# Reshaping a nanobody against a GreA/GreB domain protein

Our target is a transcription elongation factor GreA/GreB C-terminal domain-containing protein from Bacteria candidate phyla.

Target sequence: MNQKVQTKNNSNSTIKIGIPFTCKNSLGKNYTFTIVPEKDSDIYHNKISAYSALGKAILDKSIGEKTKVEAPGGKYEVKILKILNRYG

Starting nanobody, numbered sequentially along the chain: EVQLVESGGGLVQPGGSLRLSCTTSTSIFSDFVMGWYRQAPGKQRELVASILSERRINYADSMKGRFTISRDNARNTVFLEMNNLTTEDTAVYYCNALYKFPLVPSKNYWGQGTQVTVSS

Structure prediction before any mutation:
């Protein structure tokens, strides 16, 4: 029996650098991002820096939390849906 | 509100070089695709170069090998080094910052422009 890389406790887990997460905006669209070091940032592959507007707002947040993101052109809200590991 | 301030334009002889700078007023500079555009009188504004990171740089074909875009995220600054200038490079050069994330509509910000004149 394969032992799954444990992502259980996603409701208690927090967003960490290197671990993909899924979130949605107030319009309901789902997106998956990974927080990475700034030199590796690449929005075209959904890799965001911890210093980005989204990264600053969402780092260390838990599944189910909502947070406001202050971005150019206005503020928007995101909700954390899922914290994924690379093998889940 | 993002503010963009260009500097470094001026008069230069053909074959000369010039370095443009553009400084921004944002704490999230690394989120932006930074770019340089130019507009000669009576012509449409055209892309010169854009940069997200050292691995994501785009140049217009006509600028190949003569122009180099770079950025310094610690100083919120994007640069354009222009070499081997000709009279055809005379234009107003505009700094652009594009905020493009899938969660929100994209947003462009433009500087006021800096004049580059190549004349003997």
């Amino acid at each position: 029996m394969n032992q799954k890389v444990q992502t259980k406790n996603n409701s208690n887990s927090t967003i960490k650098i290197g671990i993909p997460f899924t979130c949605k905006n107030s319009l309901g669209k789902n997106y998956t991002f990974t927080i990475v070091p700034e030199k590796d940032s690449d929005i075209y592959h959904n890799k965001i820096s911890a210093y980005s507007a989204l990264g600053k707002a969402i780092l260390d947040k838990s599944i189910g939390e909502k947070t406001k993101v202050e971005a150019p052109g206005g503020k928007y809200e995101v909700k954390i849906l899922k914290i994924l590991n690379r093998y889940g | 509100e993002v503010q963009l301030v260009e500097s470094g334009g001026g008069l230069v002889q053909p074959g000369g070089s010039l370095r443009l700078s553009c400084t921004t007023s944002t704490s999230i500079f690394s989120d932006f695709v930074m770019g340089w555009y130019r507009q000669a009188p009576g012509k449409q504004r055209e892309l010169v170069a854009s940069i997200l990171s050292e691995r994501r740089i785009n140049y217009a074909d006509s600028m190949k090998g003569r122009f180099t875009i770079s950025r310094d995220n610690a100083r919120n600054t994007v640069f354009l080094e222009m070499n081997n200038l000709t009279t055809e490079d005379t234009a107003v050069y505009y700094c652009n910052a594009l905020y493009k994330f899938p969660l929100v509509p994209s947003k462009n910000y433009w500087g006021q422009g800096t004049q580059v004149t190549v004349s003997s």

Nothing here comes from an assay: the structures and the effects on binding are all model predictions.

## 1. L52V and L103F

Relative to the starting design, L52V with L103F greatly strengthens the predicted association. In CDR2, the smaller Val52 still rests against the target's Tyr44. In CDR3, Phe103 keeps leucine's contacts with target Asn25, Tyr31, Phe33 and Tyr76, gives up Leu54, and adds Cys23, Lys24 and Val78. The ring plausibly fills this aromatic-lined patch better, but the swaps arrive together, so we cannot divide the credit. We carry both forward as the current lead.

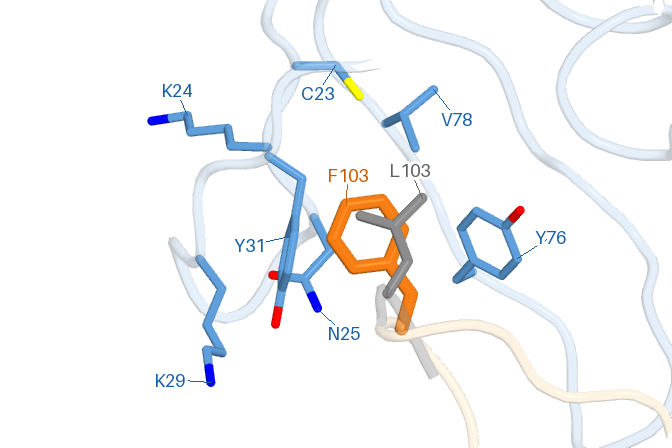
L103F, with the old side chain gray, the new one orange, and target residues including Asn25, Tyr31 and Tyr76 blue. Here and below, any dashes link polar atoms that lie close in one sampled model; the text follows the consensus of the predictions, so the two can differ.

## 2. V52N

The bottom line on V52N is much poorer predicted binding. Valine offers the target's Tyr44 a nonpolar surface, which a polar amide may replace badly. This mutant cannot be placed on the target reliably, however, so we have no new contacts to check that against. Val52 stays.

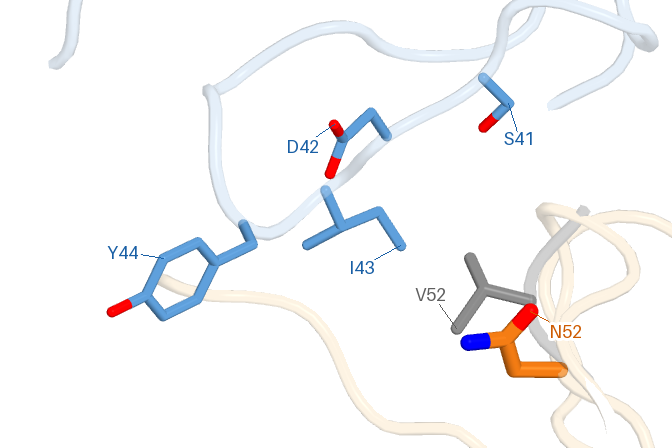
V52N beside target Ser41, Asp42, Ile43 and Tyr44.

## 3. D31M

Should the binder carry D31M, its affinity is expected to fall sharply. Asp31, in CDR1, lies against the target's Ser52 and hydrogen-bonds to the backbone of Ala53. Methionine keeps Ser52 and reaches target Ile43, Ile48 and Ser49, but the bond is gone and the binder's Ile28 loses target Ala53 and Pro72. Extra surface contact seems a poor trade for a polar anchor, and we keep aspartate.

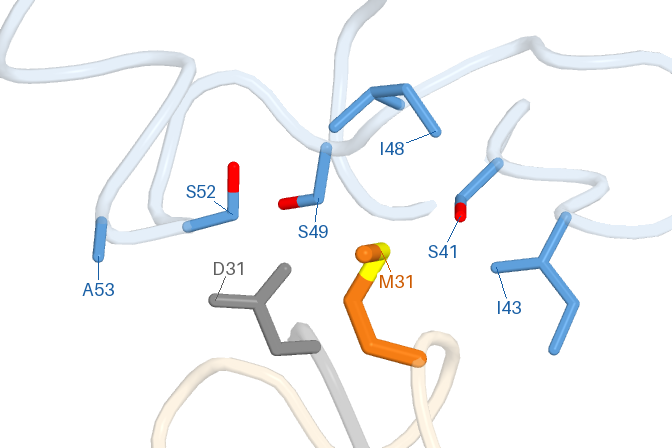
D31M among target Ile43, Ile48, Ser49, Ser52 and Ala53.

## 4. F101G and F103G

With F101G and F103G, the modelled grip is far looser than the current lead's. The binder's Phe101 meets target Phe33, Ile43, Leu54 and Tyr76, whereas glycine only grazes Tyr76. At 103, the ring's broad contact gives way to a backbone hydrogen bond with target Tyr31. Lost packing and a floppier CDR3 could both contribute, though the swaps need not be equally costly. Neither is kept.

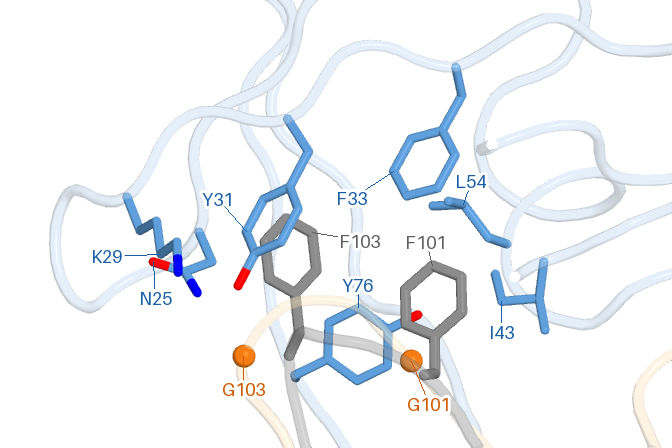
F101G and F103G with target Tyr31, Phe33, Ile43, Leu54 and Tyr76.

## 5. L98P

Compared with the current lead, L98P weakens the predicted association. Leu98, at the base of CDR3, only brushes the target's Tyr44, and proline finds no lasting partner. The binder's Lys100 also loses Tyr44, while its Lys107 loses target Pro72. Proline restricts the backbone and lacks an amide hydrogen, so it may disturb how the loop emerges. Leucine stays.

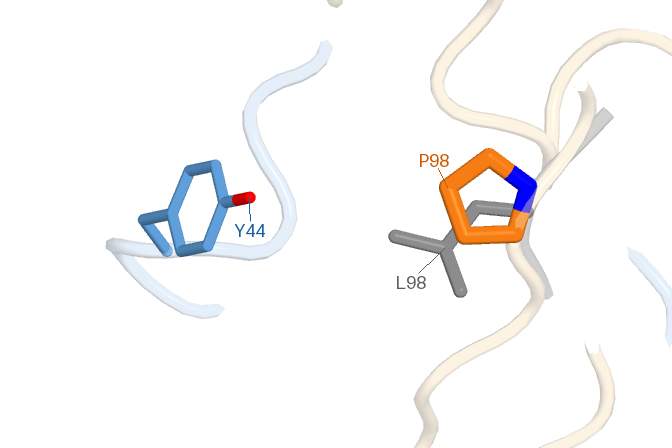
L98P near the target's Tyr44.

## 6. D31G and P105K

For D31G with P105K, the verdict is much poorer computed binding. Gly31 loses aspartate's hydrogen bond to the backbone of target Ala53 and hardly reaches Ser52. In CDR3, Pro105 skims target Pro72 and Gly73, and lysine skims only Gly73. The cost could come from the missing anchor, a less rigid loop, or both. We drop the pair.

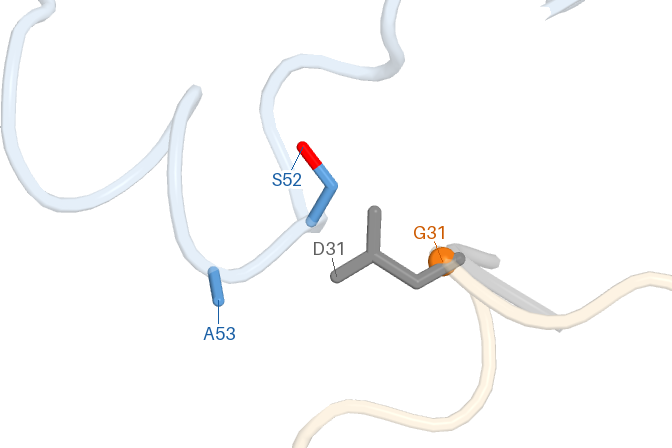
D31G next to target Ser52 and Ala53.

## 7. P102F

Give the binder P102F, and its predicted affinity falls steeply. Pro102, in CDR3, sits against the target's Tyr31 and Phe33. Phenylalanine keeps both and adds target Asn46, so the contacts do not explain the loss. Perhaps proline holds a turn that presents the neighboring Phe103. The current lead stands.

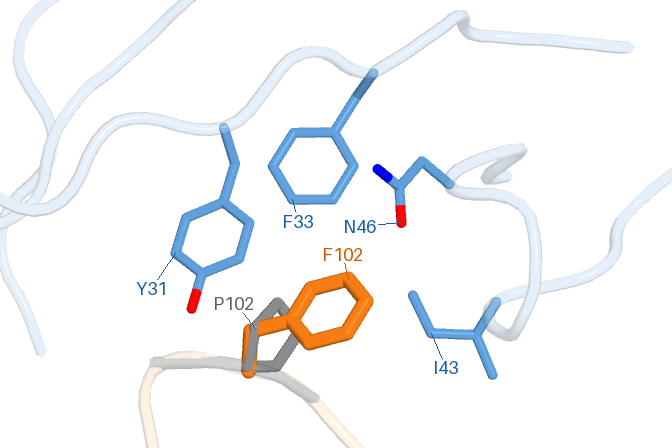
P102F with target Tyr31, Phe33, Ile43 and Asn46.

## 8. V104G

The V104G mutant's modelled grip is looser than before. Val104 lies along the target's Gly73, Gly74 and Tyr76, and glycine holds on to none of them. Nearby in CDR3, Phe101 comes away from target Phe33, Ile43 and Leu54. Valine may therefore support the loop as well as supply contact, and we retain it.

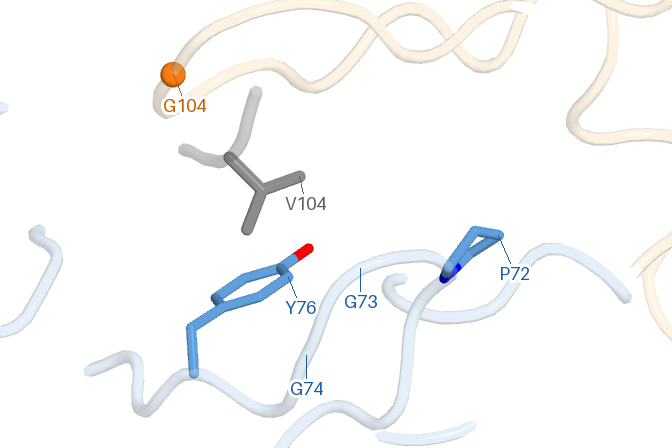
V104G alongside target Pro72, Gly73, Gly74 and Tyr76.

## 9. P102I

Relative to the current lead, P102I weakens the computed association. Isoleucine keeps proline's contact with target Tyr31 but misses Phe33. On either side, the binder's Phe101 loses target Ile43 and its Phe103 loses target Lys24. A nonpolar side chain alone seems unable to stand in for proline's geometry, so Pro102 remains.

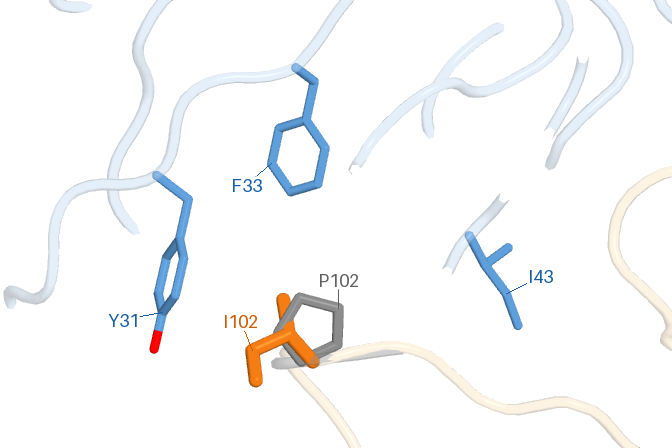
P102I beside target Tyr31, Phe33 and Ile43.

## 10. S30N and P102K

The bottom line on S30N with P102K is far poorer predicted binding. In CDR1, Asn30 preserves serine's hydrogen bond to target Ser49 and adds contact with Glu38. Lys102 keeps target Tyr31 and bonds to Asn46, but loses Phe33. The earlier swaps at 102 make proline's removal the likelier cause, although this pair cannot prove it. We take neither.

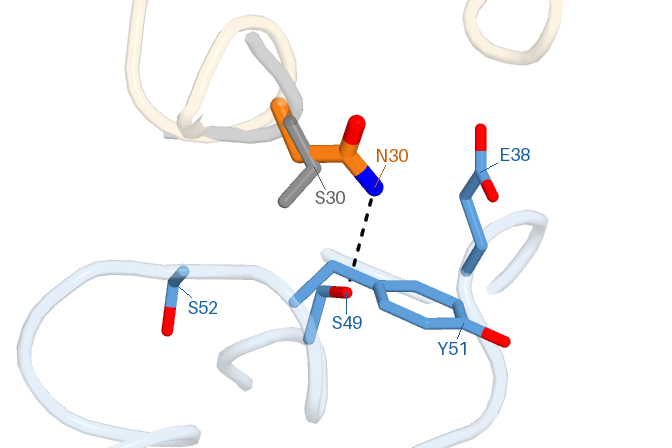
S30N among target Glu38, Ser49, Tyr51 and Ser52.

## 11. F103P

Should the binder carry F103P, its affinity is predicted to fall. Proline still meets the target's Asn25 and Tyr31, but no longer reaches Cys23, Lys24, Phe33, Tyr76 or Val78. Here position 103 changes alone, which supports the idea that this patch rewards a large hydrophobic side chain. Phenylalanine stays.

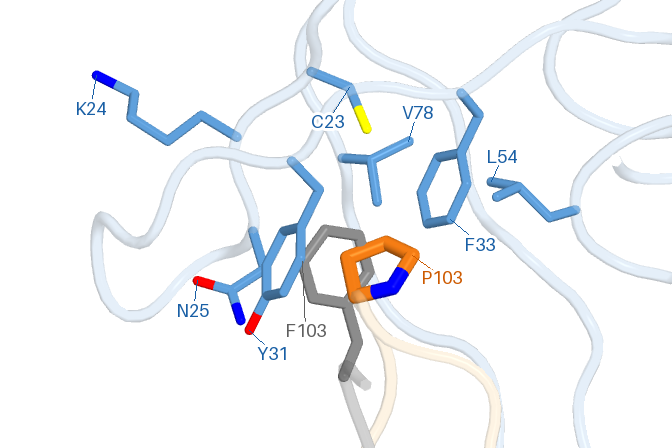
F103P with target Cys23, Asn25, Tyr31, Phe33 and Val78.

## 12. S30G

With S30G, the computed grip is looser than the current lead's. Serine's hydroxyl bonds to the target's Ser49, while glycine makes only glancing contact with Glu38 and Ser41. This polar surface appears to favor a side chain that can hydrogen-bond, and added flexibility may also hurt. We set the swap aside.

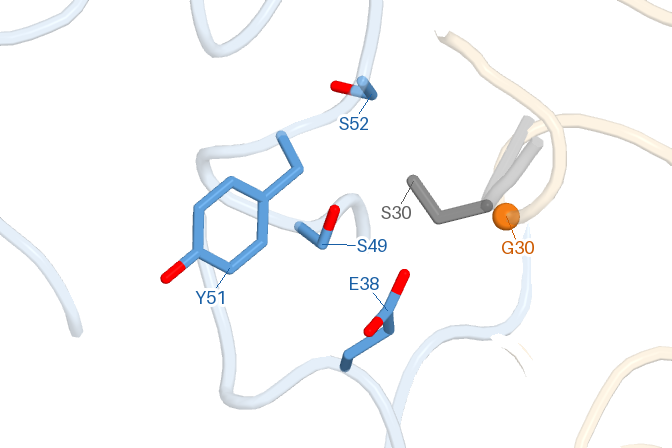
S30G near target Glu38, Ser49, Tyr51 and Ser52.

## 13. F101N

Against the current lead, F101N strengthens the predicted association. Phenylalanine's packing with target Phe33, Ile43, Leu54 and Tyr76 is replaced by a hydrogen bond to Tyr76, and the binder's Lys100 now reaches target Ile43. A smaller, polar residue may let the loop settle more comfortably. That also hints that the earlier double glycine mutant suffers from something other than losing this ring. Asn101 joins the current lead.

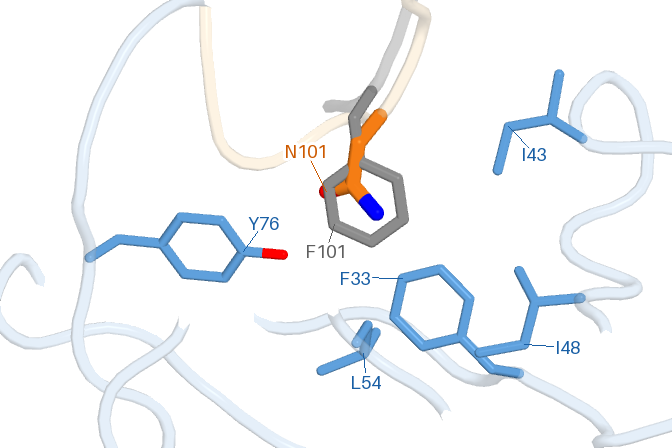
F101N among target Phe33, Ile43, Leu54 and Tyr76.

## 14. L98A and Y99V

For L98A with Y99V, the result is poorer modelled binding. Ala98 loses leucine's faint contact with target Tyr44. Tyr99 rests on the target's Ala71 and Pro72, whereas valine meets Pro72 and Gly73. CDR1 shifts too, with Ser30 trading its bonds to target Ser49 and Ser52 for one to Glu38. Either smaller side chain might leave CDR3 less well supported, and neither goes forward.

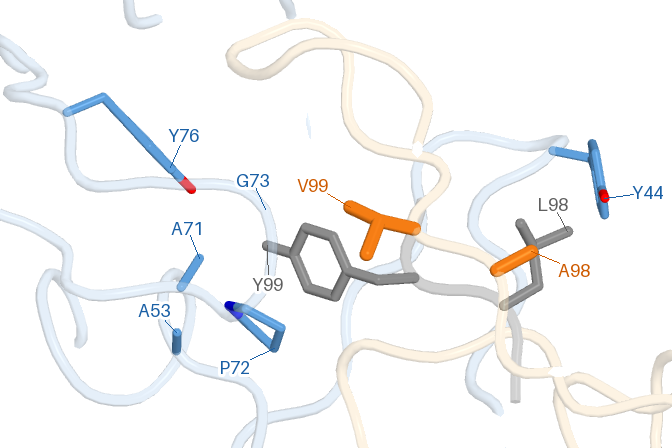
L98A and Y99V with target Tyr44, Ala71, Pro72 and Gly73.

## 15. P105L

Put P105L into the binder, and its expected affinity drops sharply. Proline only grazes the target's Gly73, and leucine makes no persistent contact, a change too small to explain the outcome. As at 102, proline may matter for the shape it gives CDR3. We keep it.

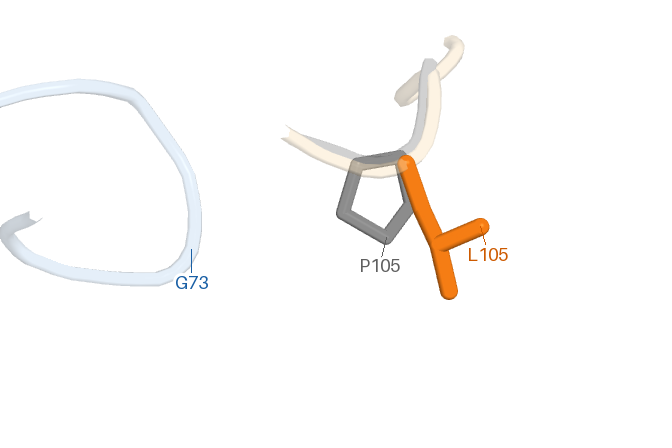
P105L near the target's Gly73.

## 16. K100L

The K100L mutant's predicted grip is looser than before. Both side chains lie against the target's Ile43 and Tyr44, and the binder's Asn101 even gains packing with target Tyr76, so the contacts offer no clear reason. Lysine's charge might suit a surface near the target's Asp40 and Asp42, though it forms no salt bridge there. Lys100 stays.

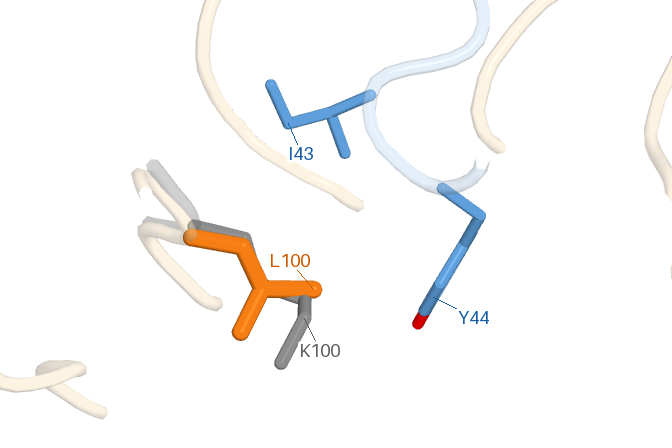
K100L beside target Ile43 and Tyr44.

## 17. S30H

Relative to the current lead, S30H strengthens the modelled association. Serine bonds to target Ser49 and the backbone of Ser52; histidine instead bonds to Glu38 and leans against Tyr51. The binder's Ser27 and Ile28 pick up target Glu70, while CDR1 gives up some contact with target Lys56, Ala53 and Pro72. Histidine plausibly helps by combining hydrogen bonding with a ring's packing surface. We carry it forward.

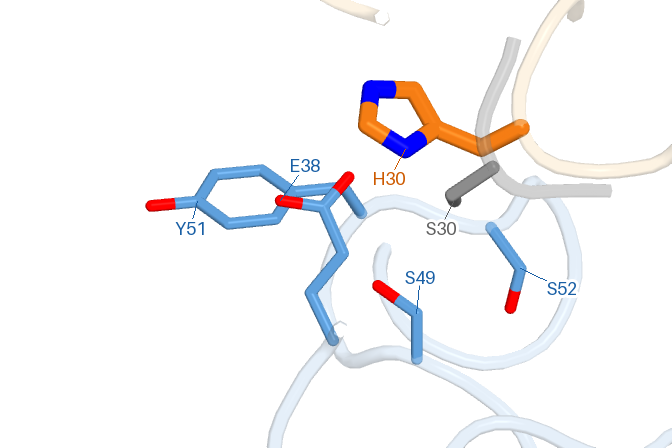
S30H among target Glu38, Ser49, Tyr51 and Ser52.

## 18. P102I

The bottom line on P102I, now alongside His30 and Asn101, is much poorer predicted binding. This time isoleucine keeps both of proline's target partners, Tyr31 and Phe33, so losing them cannot be the explanation. Backbone geometry is again the more plausible reason, and proline stays.

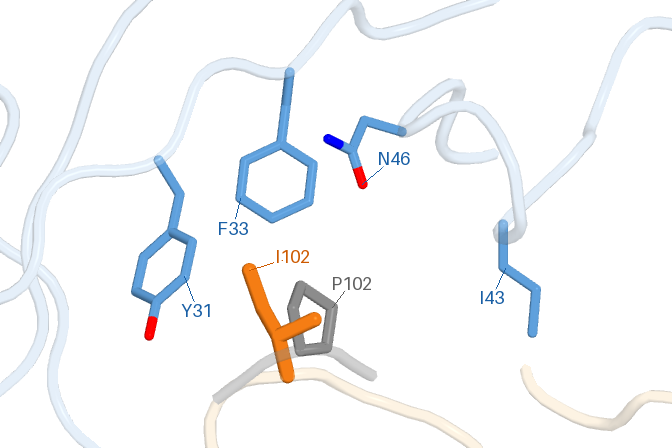
P102I with target Tyr31, Phe33, Ile43 and Asn46.

## 19. S27G

Should the binder carry S27G, its affinity is predicted to hold about steady. Ser27, in CDR1, hydrogen-bonds to the target's Glu70, and glycine has no stable contact. That bond apparently contributes little. With no clear gain, the current lead is unchanged.

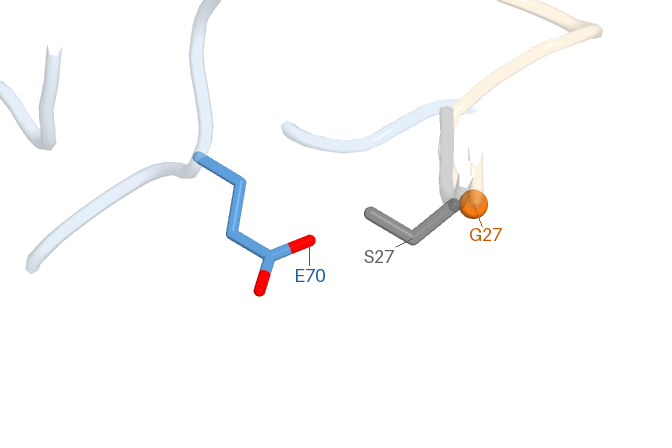
S27G next to the target's Glu70.

## What this target wants from a binder

The best design carries S30H, L52V, F101N and L103F. Its predicted binding is far better than the start's, and its interface is modelled with confidence.

Final sequence: EVQLVESGGGLVQPGGSLRLSCTTSTSIFHDFVMGWYRQAPGKQRELVASIVSERRINYADSMKGRFTISRDNARNTVFLEMNNLTTEDTAVYYCNALYKNPFVPSKNYWGQGTQVTVSS

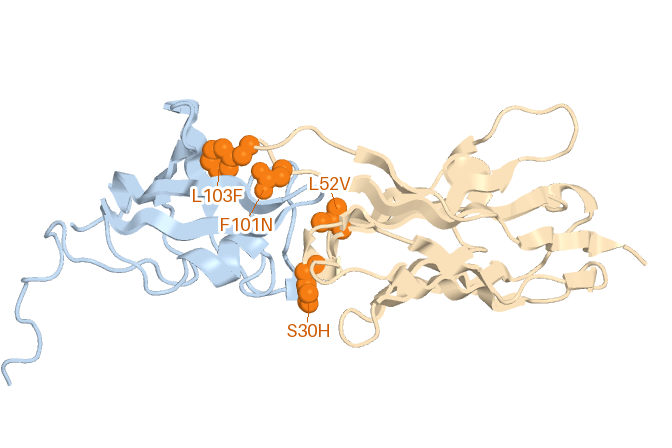
The final complex, with the target pale blue, the binder pale orange, and side chains that differ from the start as orange spheres.

In CDR3, the predictions favor a large aromatic residue at 103, set against the target's Tyr31, Phe33, Tyr76 and Val78. Around it they prefer asparagine at 101 to bond with target Tyr76, valine at 104 for nonpolar contact, lysine over leucine at 100, and prolines at 102 and 105, probably for loop shape.

In CDR1, they favor hydrogen-bonding side chains: histidine at 30 for target Glu38, and aspartate at 31 for the backbone of Ala53. In CDR2, they favor a nonpolar residue at 52 against target Tyr44. The binder's Arg55 and Arg56 form salt bridges with target Asp40 and Asp42, although no swap tests their value.

The predictions argue against replacing either CDR3 proline, introducing proline at 98 or 103, putting asparagine at 52, or trimming 30 or 104 to glycine. They also discourage adding bulk just to gain contact: methionine at 31 and phenylalanine at 102 each touch more of the target, yet both are predicted to bind far more weakly.